Nanobody edits against a molybdopterin-binding protein from Coriobacteriia

Target, possibly a single domain of the protein: MIPPVQGAAGQVLHLKGTAYDFGHRIAAIQFSLDEGEHWTTRPTEGTSDYQNVVWTLDFTPPRAGTYRMHVRSVNERGEASPQPALVEFDIR

Starting nanobody, numbered sequentially like the target: EVKLVESGGGLVQPGGSLRLSCAASGSIDILVRTGWYRQTPGKQRDLVADISRDGRTNYGDSVKGRFTISRDNTKNTVYLQMNSLKPEDTAVYYCYGRDEDYVLYWGQGTQVTVSS

All structures and outcomes here are computed predictions, untested by experiment.

1. Problem: The binder's V103, in CDR3, rests against target R63 and Y67. Tell me if V103H compromises predicted binding. Solution: Yes, severely, so the starting design stays. No reliable complex emerges. Histidine is probably too bulky or polar for the space valine fills.

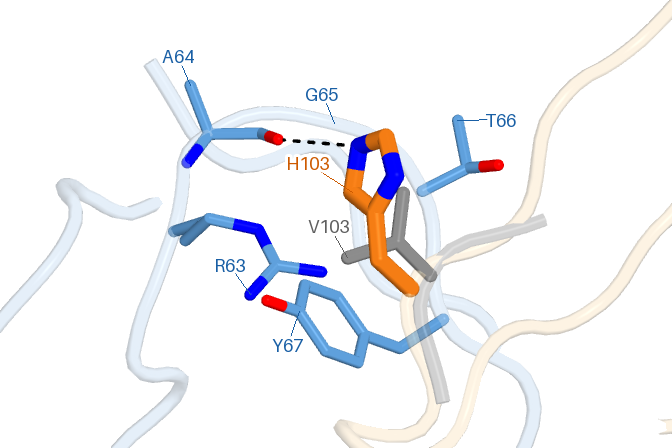
V103H near target R63, T66 and Y67, with the old side chain gray, the new one orange and target residues blue. Only one of the repeated predictions is pictured each time, with dashes for its possible hydrogen bonds; the discussion ignores those that don't recur across predictions.

2. Problem: The binder's Y102, in CDR3, lies against target L33, D34 and Y67. Is the Y102I variant predicted to bind more strongly? Solution: No, it appears far weaker and is dropped. Its placement becomes uncertain, perhaps because isoleucine cannot cover the same surface as a flat ring.

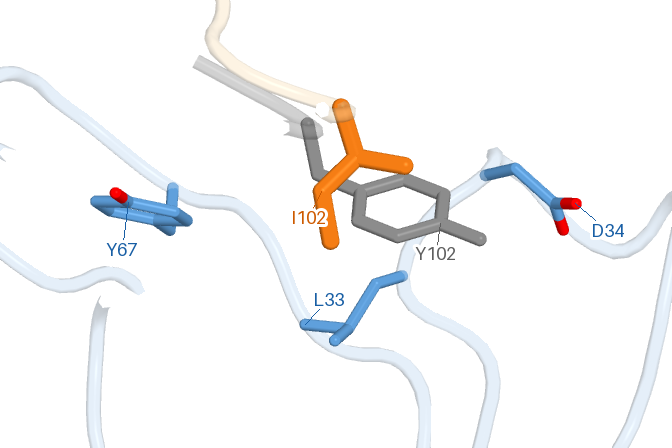
Y102I with target L33, D34 and Y67.

3. Problem: The binder's R98, in CDR3, touches target D34 and forms salt bridges with E35 and E37. Before I order R98Y, does it hurt predicted binding? Solution: Yes, badly, and arginine stays. No convincing complex forms, likely because tyrosine brings no positive charge to this acidic loop.

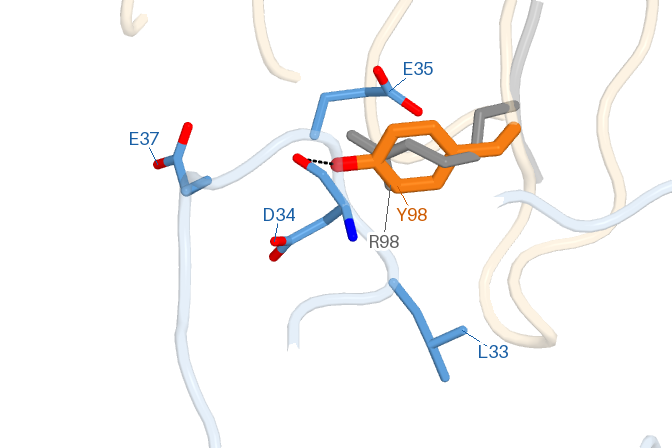
R98Y with target L33, D34, E35 and E37.

4. Problem: If I introduce Y102L, replacing the binder ring that meets target L33, D34 and Y67, does predicted binding go down? Solution: Yes, it drops steeply, and the edit is discarded. Like isoleucine, leucine yields no dependable pose, suggesting that hydrophobicity alone is insufficient.

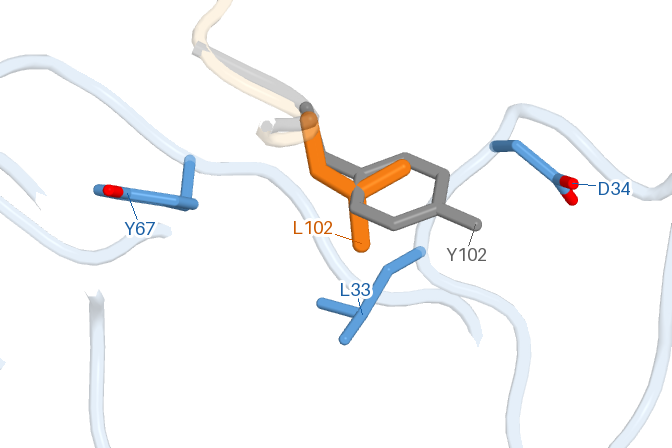
Y102L beside target L33, D34 and Y67.

5. Problem: Binder Y102 neighbors the target's acidic D34 as well as L33 and Y67. How is predicted binding affected by Y102R? Solution: Very negatively, so tyrosine remains. The binder has no trustworthy placement. Any attraction to D34 apparently cannot make up for the lost aromatic packing.

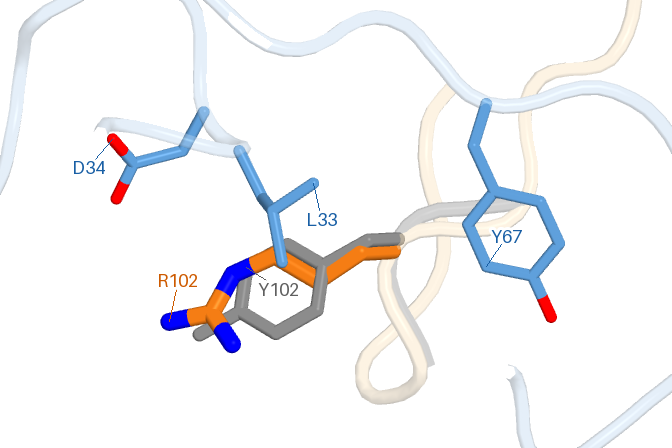
Y102R near target L33, D34 and Y67.

6. Problem: The binder's L104, in CDR3, hydrogen-bonds through its backbone to target T66 and leans on Y67 and R68. Tell me if L104E compromises predicted binding. Solution: No, binding is intact, but without a gain the edit is not kept. Glutamate preserves the backbone pairing and forms a salt bridge with target R68, which also gains a hydrogen bond from binder Y37. Losing the Y67 contact and approaching the target's negative E35 may cancel those benefits.

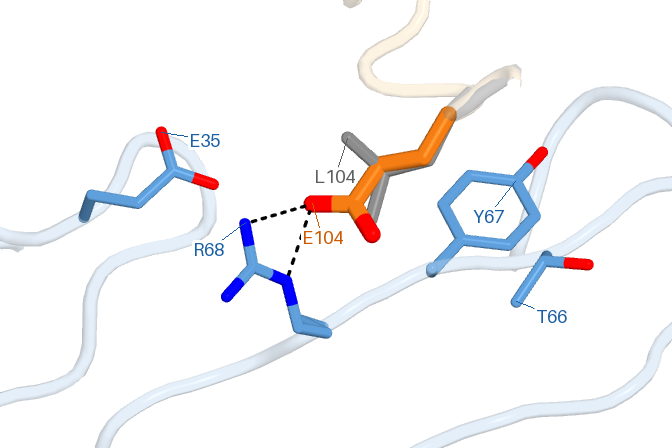
L104E with target E35, T66, Y67 and R68.

7. Problem: V103G removes the binder side chain resting on target R63 and Y67. Is this variant predicted to bind more strongly? Solution: No, it appears much weaker and is rejected. No credible pose is found. Glycine probably leaves a gap and loosens CDR3.

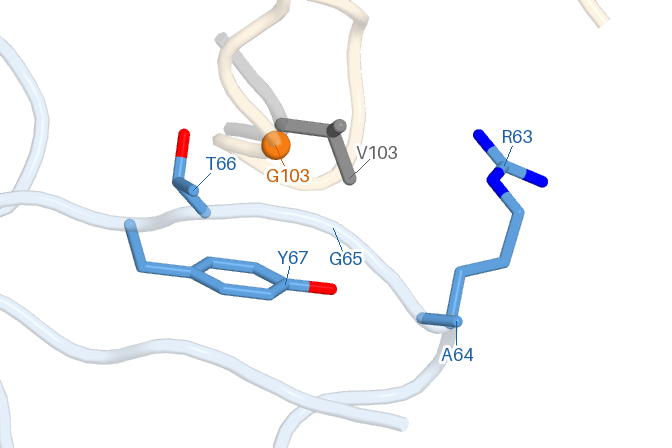
V103G near target R63, T66 and Y67.

8. Problem: The binder's R33, in CDR1, forms a salt bridge with target E37. Before I order R33N, does it hurt predicted binding? Solution: No, it is essentially neutral, and the starting design stands. Asparagine hydrogen-bonds to target E35 instead, which may offset the lost charge pair.

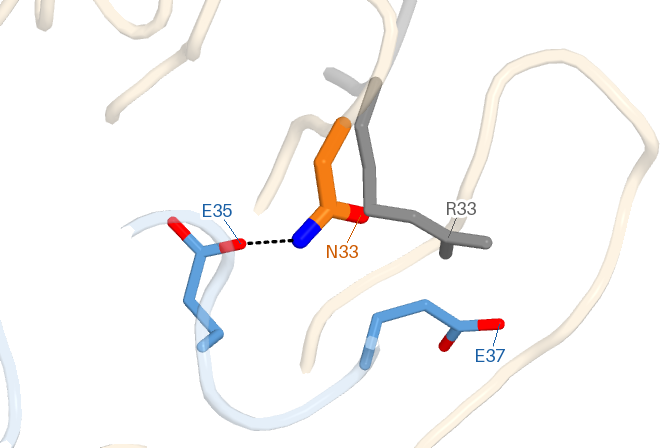
R33N with target E35 and E37.

9. Problem: If I introduce V103S where the binder's valine meets target R63 and Y67, does predicted binding go down? Solution: Yes, sharply, so valine stays. The complex is again unresolved. With histidine and glycine also faring poorly, this spot seems to need a compact hydrophobic side chain.

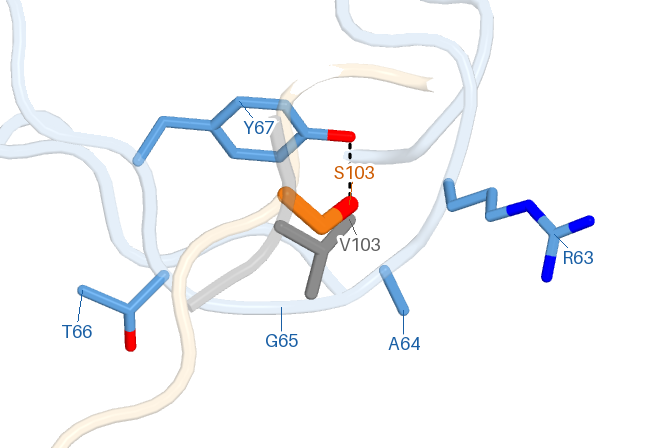
V103S near target R63, T66 and Y67.

10. Problem: The binder's D101, in CDR3, touches target P62 and forms a salt bridge with R63. How is predicted binding affected by D101T? Solution: It falls a long way, and the edit is dropped. No firm pose remains. Threonine cannot supply the negative charge that probably helps anchor CDR3 to R63.

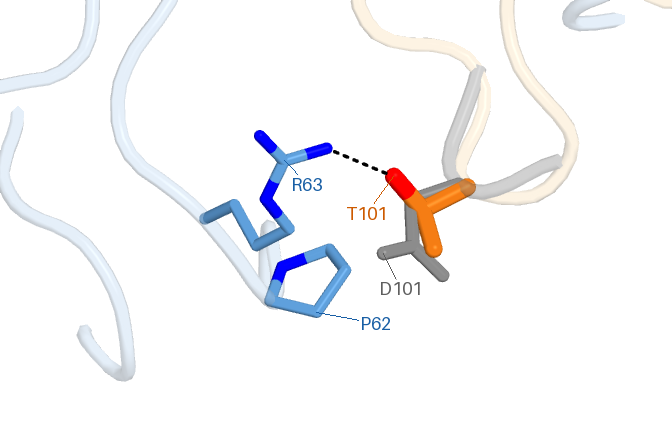
D101T with target P62 and R63.

11. Problem: Binder R98 sits against target D34 and pairs with E35 and E37. Tell me if R98N compromises predicted binding. Solution: Yes, heavily, and it is not adopted. The binder cannot be placed with confidence. Asparagine is neutral, like tyrosine, again pointing to a need for positive charge.

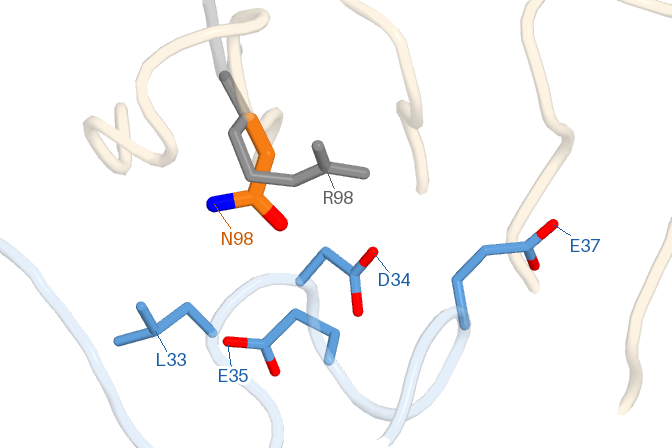
R98N beside target L33, D34, E35 and E37.

12. Problem: The binder's S52, in CDR2, has no consistent contact with the target. Is the S52K variant predicted to bind more strongly? Solution: Yes, it appears stronger and becomes the best design so far. Lysine forms a salt bridge with target E37, and binder R98 now packs against E35. A long, positive side chain likely reaches an acid that serine could not.

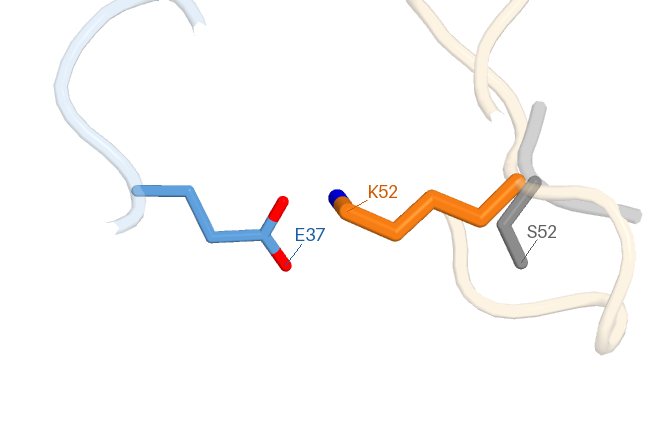
S52K with target E37.

13. Problem: With S52K in place, binder Y102 still contacts target L33, D34 and Y67. Before I order Y102T, does it hurt predicted binding? Solution: Yes, binding suffers greatly, and tyrosine is retained. This candidate has no reliable pose. Like the other replacements, threonine lacks the broad ring this surface seems to favor.

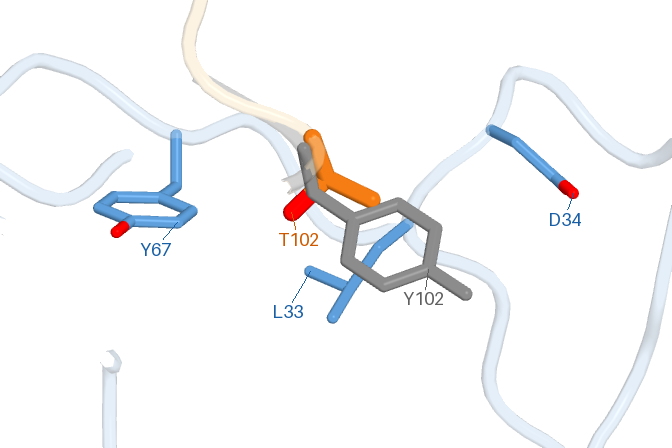
Y102T with target L33, D34 and Y67.

14. Problem: In the best design so far, binder R33 lies against target E35 and forms a salt bridge with it. If I introduce R33K, does predicted binding go down? Solution: No, it goes up, and R33K is carried forward with S52K. Lysine forms salt bridges with both target E35 and E37. The charge is unchanged, so its slimmer tip may simply fit these acids better.

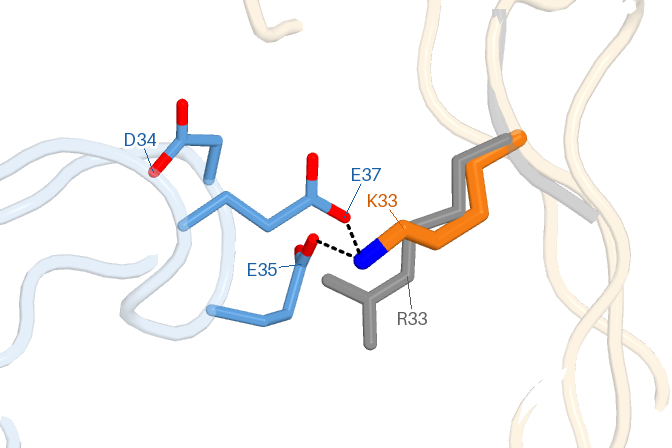
R33K with target D34, E35 and E37.

15. Problem: Binder L104 pairs backbone to backbone with target T66 and touches Y67 and R68. How is predicted binding affected by L104T? Solution: Positively, so it joins S52K and R33K. Threonine loses the Y67 contact but keeps the pairing and R68 packing, adding hydrogen bonds to T66's backbone and side chain. Elsewhere, binder K33 settles against target E35 and E37, and binder Y96 hydrogen-bonds to E35. A small hydroxyl side chain seems to suit this strand edge, without glutamate's repulsion from E35.

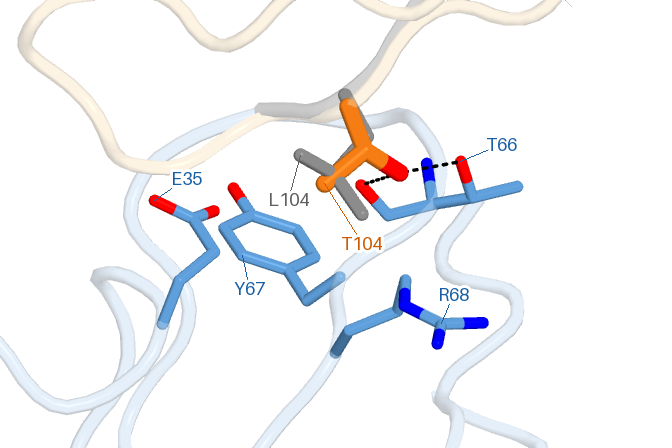
L104T with target E35, T66, Y67 and R68.

16. Problem: The binder's Y96, at the base of CDR3, lies against target E35 and hydrogen-bonds to it. Tell me if Y96F compromises predicted binding. Solution: No, binding is about the same, and the edit is not kept. Phenylalanine still touches E35, although the hydrogen bond goes, as does binder K33's packing on E35. The hydroxyl therefore seems dispensable.

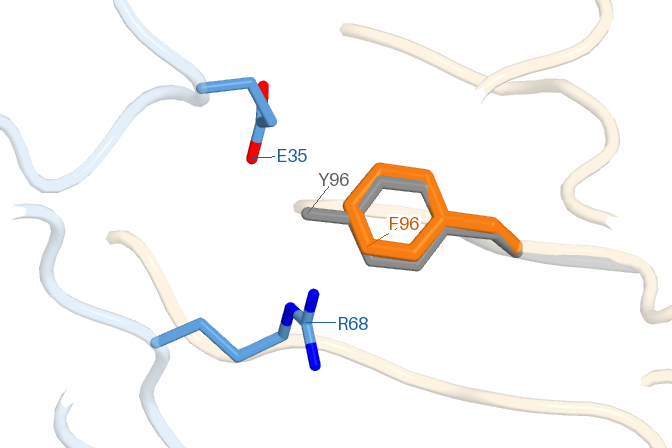
Y96F with target E35 and R68.

17. Problem: Y96R puts a positive charge where the binder's tyrosine touches and hydrogen-bonds to target E35. Is it predicted to bind more strongly? Solution: No, it appears comparable, so tyrosine stays. Arginine forms a salt bridge with E35 but approaches the target's positive R68. Binder K33 loses its packing on E35 and E37, and binder T104 loses a hydrogen bond to target T66. These costs plausibly balance the gain.

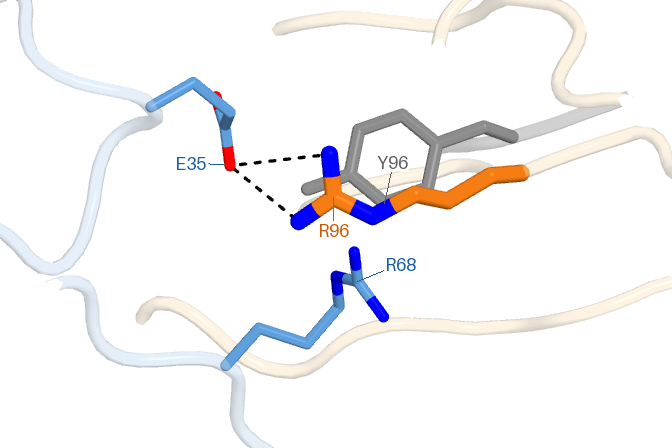
Y96R with target E35 and R68.

18. Problem: Binder R98 now rests on target D34 and E35, with a salt bridge to E35. Before I order R98K, does it hurt predicted binding? Solution: Yes, binding suffers, though less than with neutral replacements, and arginine stays. Lysine keeps those contacts and hydrogen-bonds to target L33's backbone, while binder K33 bonds to D34's backbone. However, binder D50 nears the like-charged target E37, and binder K33, V103 and T104 lose contacts with target E35, R63 and T66, respectively. Arginine's shape, as well as its charge, may keep the interface aligned.

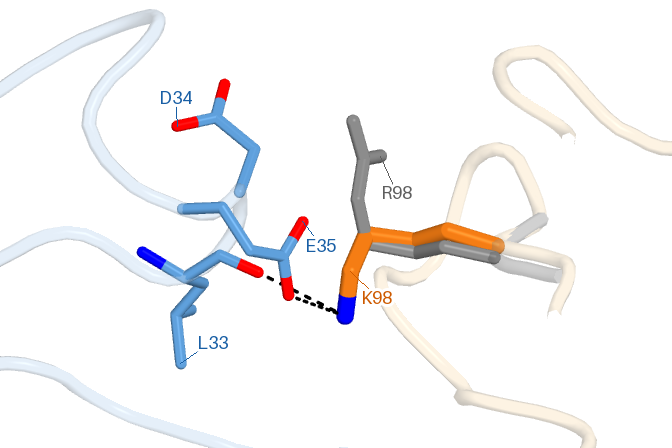
R98K with target L33, D34 and E35.

19. Problem: Binder K33 packs against target E35 and E37 and forms salt bridges with both. If I introduce K33S, does predicted binding go down? Solution: No, it holds steady, and lysine is retained. Serine only grazes E35, but binder K52 switches from E37 to E35, binder R56 pairs with E37, and binder T104 touches target Y67. Neighboring positive residues apparently compensate.

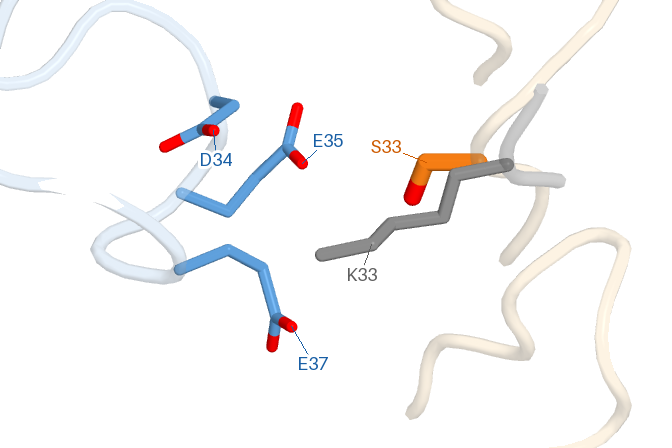
K33S with target D34, E35 and E37.

The best design overall carries R33K + S52K + L104T and is predicted to bind far better than the start, with a confidently modelled interface: EVKLVESGGGLVQPGGSLRLSCAASGSIDILVKTGWYRQTPGKQRDLVADIKRDGRTNYGDSVKGRFTISRDNTKNTVYLQMNSLKPEDTAVYYCYGRDEDYVTYWGQGTQVTVSS

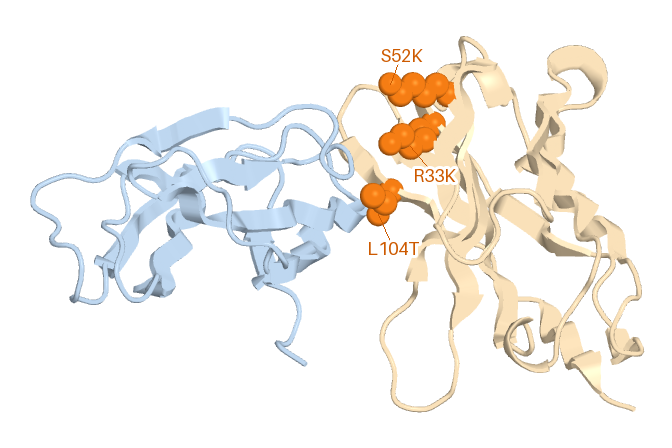
The final complex, with the target pale blue, the binder pale orange and side chains that differ from the start as orange spheres.

The predictions favor a binder whose CDR3 carries the interface. It needs arginine at 98 against target D34 and E35, tyrosine at 102 over L33, D34 and Y67, and a compact hydrophobic valine at 103 against R63 and Y67. Aspartate at 101 pairs with target R63, as does the untested binder D99. At 104, threonine is favored for hydrogen bonding along target T66.

Around this core, the target's E35 and E37 favor positive partners, supplied by lysines at binder positions 52 and 33, though 33 also accepts small polar residues. Position 96 tolerates phenylalanine or arginine. The predictions argue against replacing R98, even with lysine, removing the charge at 101 or the ring at 102, and putting glycine or a polar residue at 103. New charges at 96 or 104 bring no predicted gain, probably because target E35 and R68 lie close enough that attracting one means repelling the other.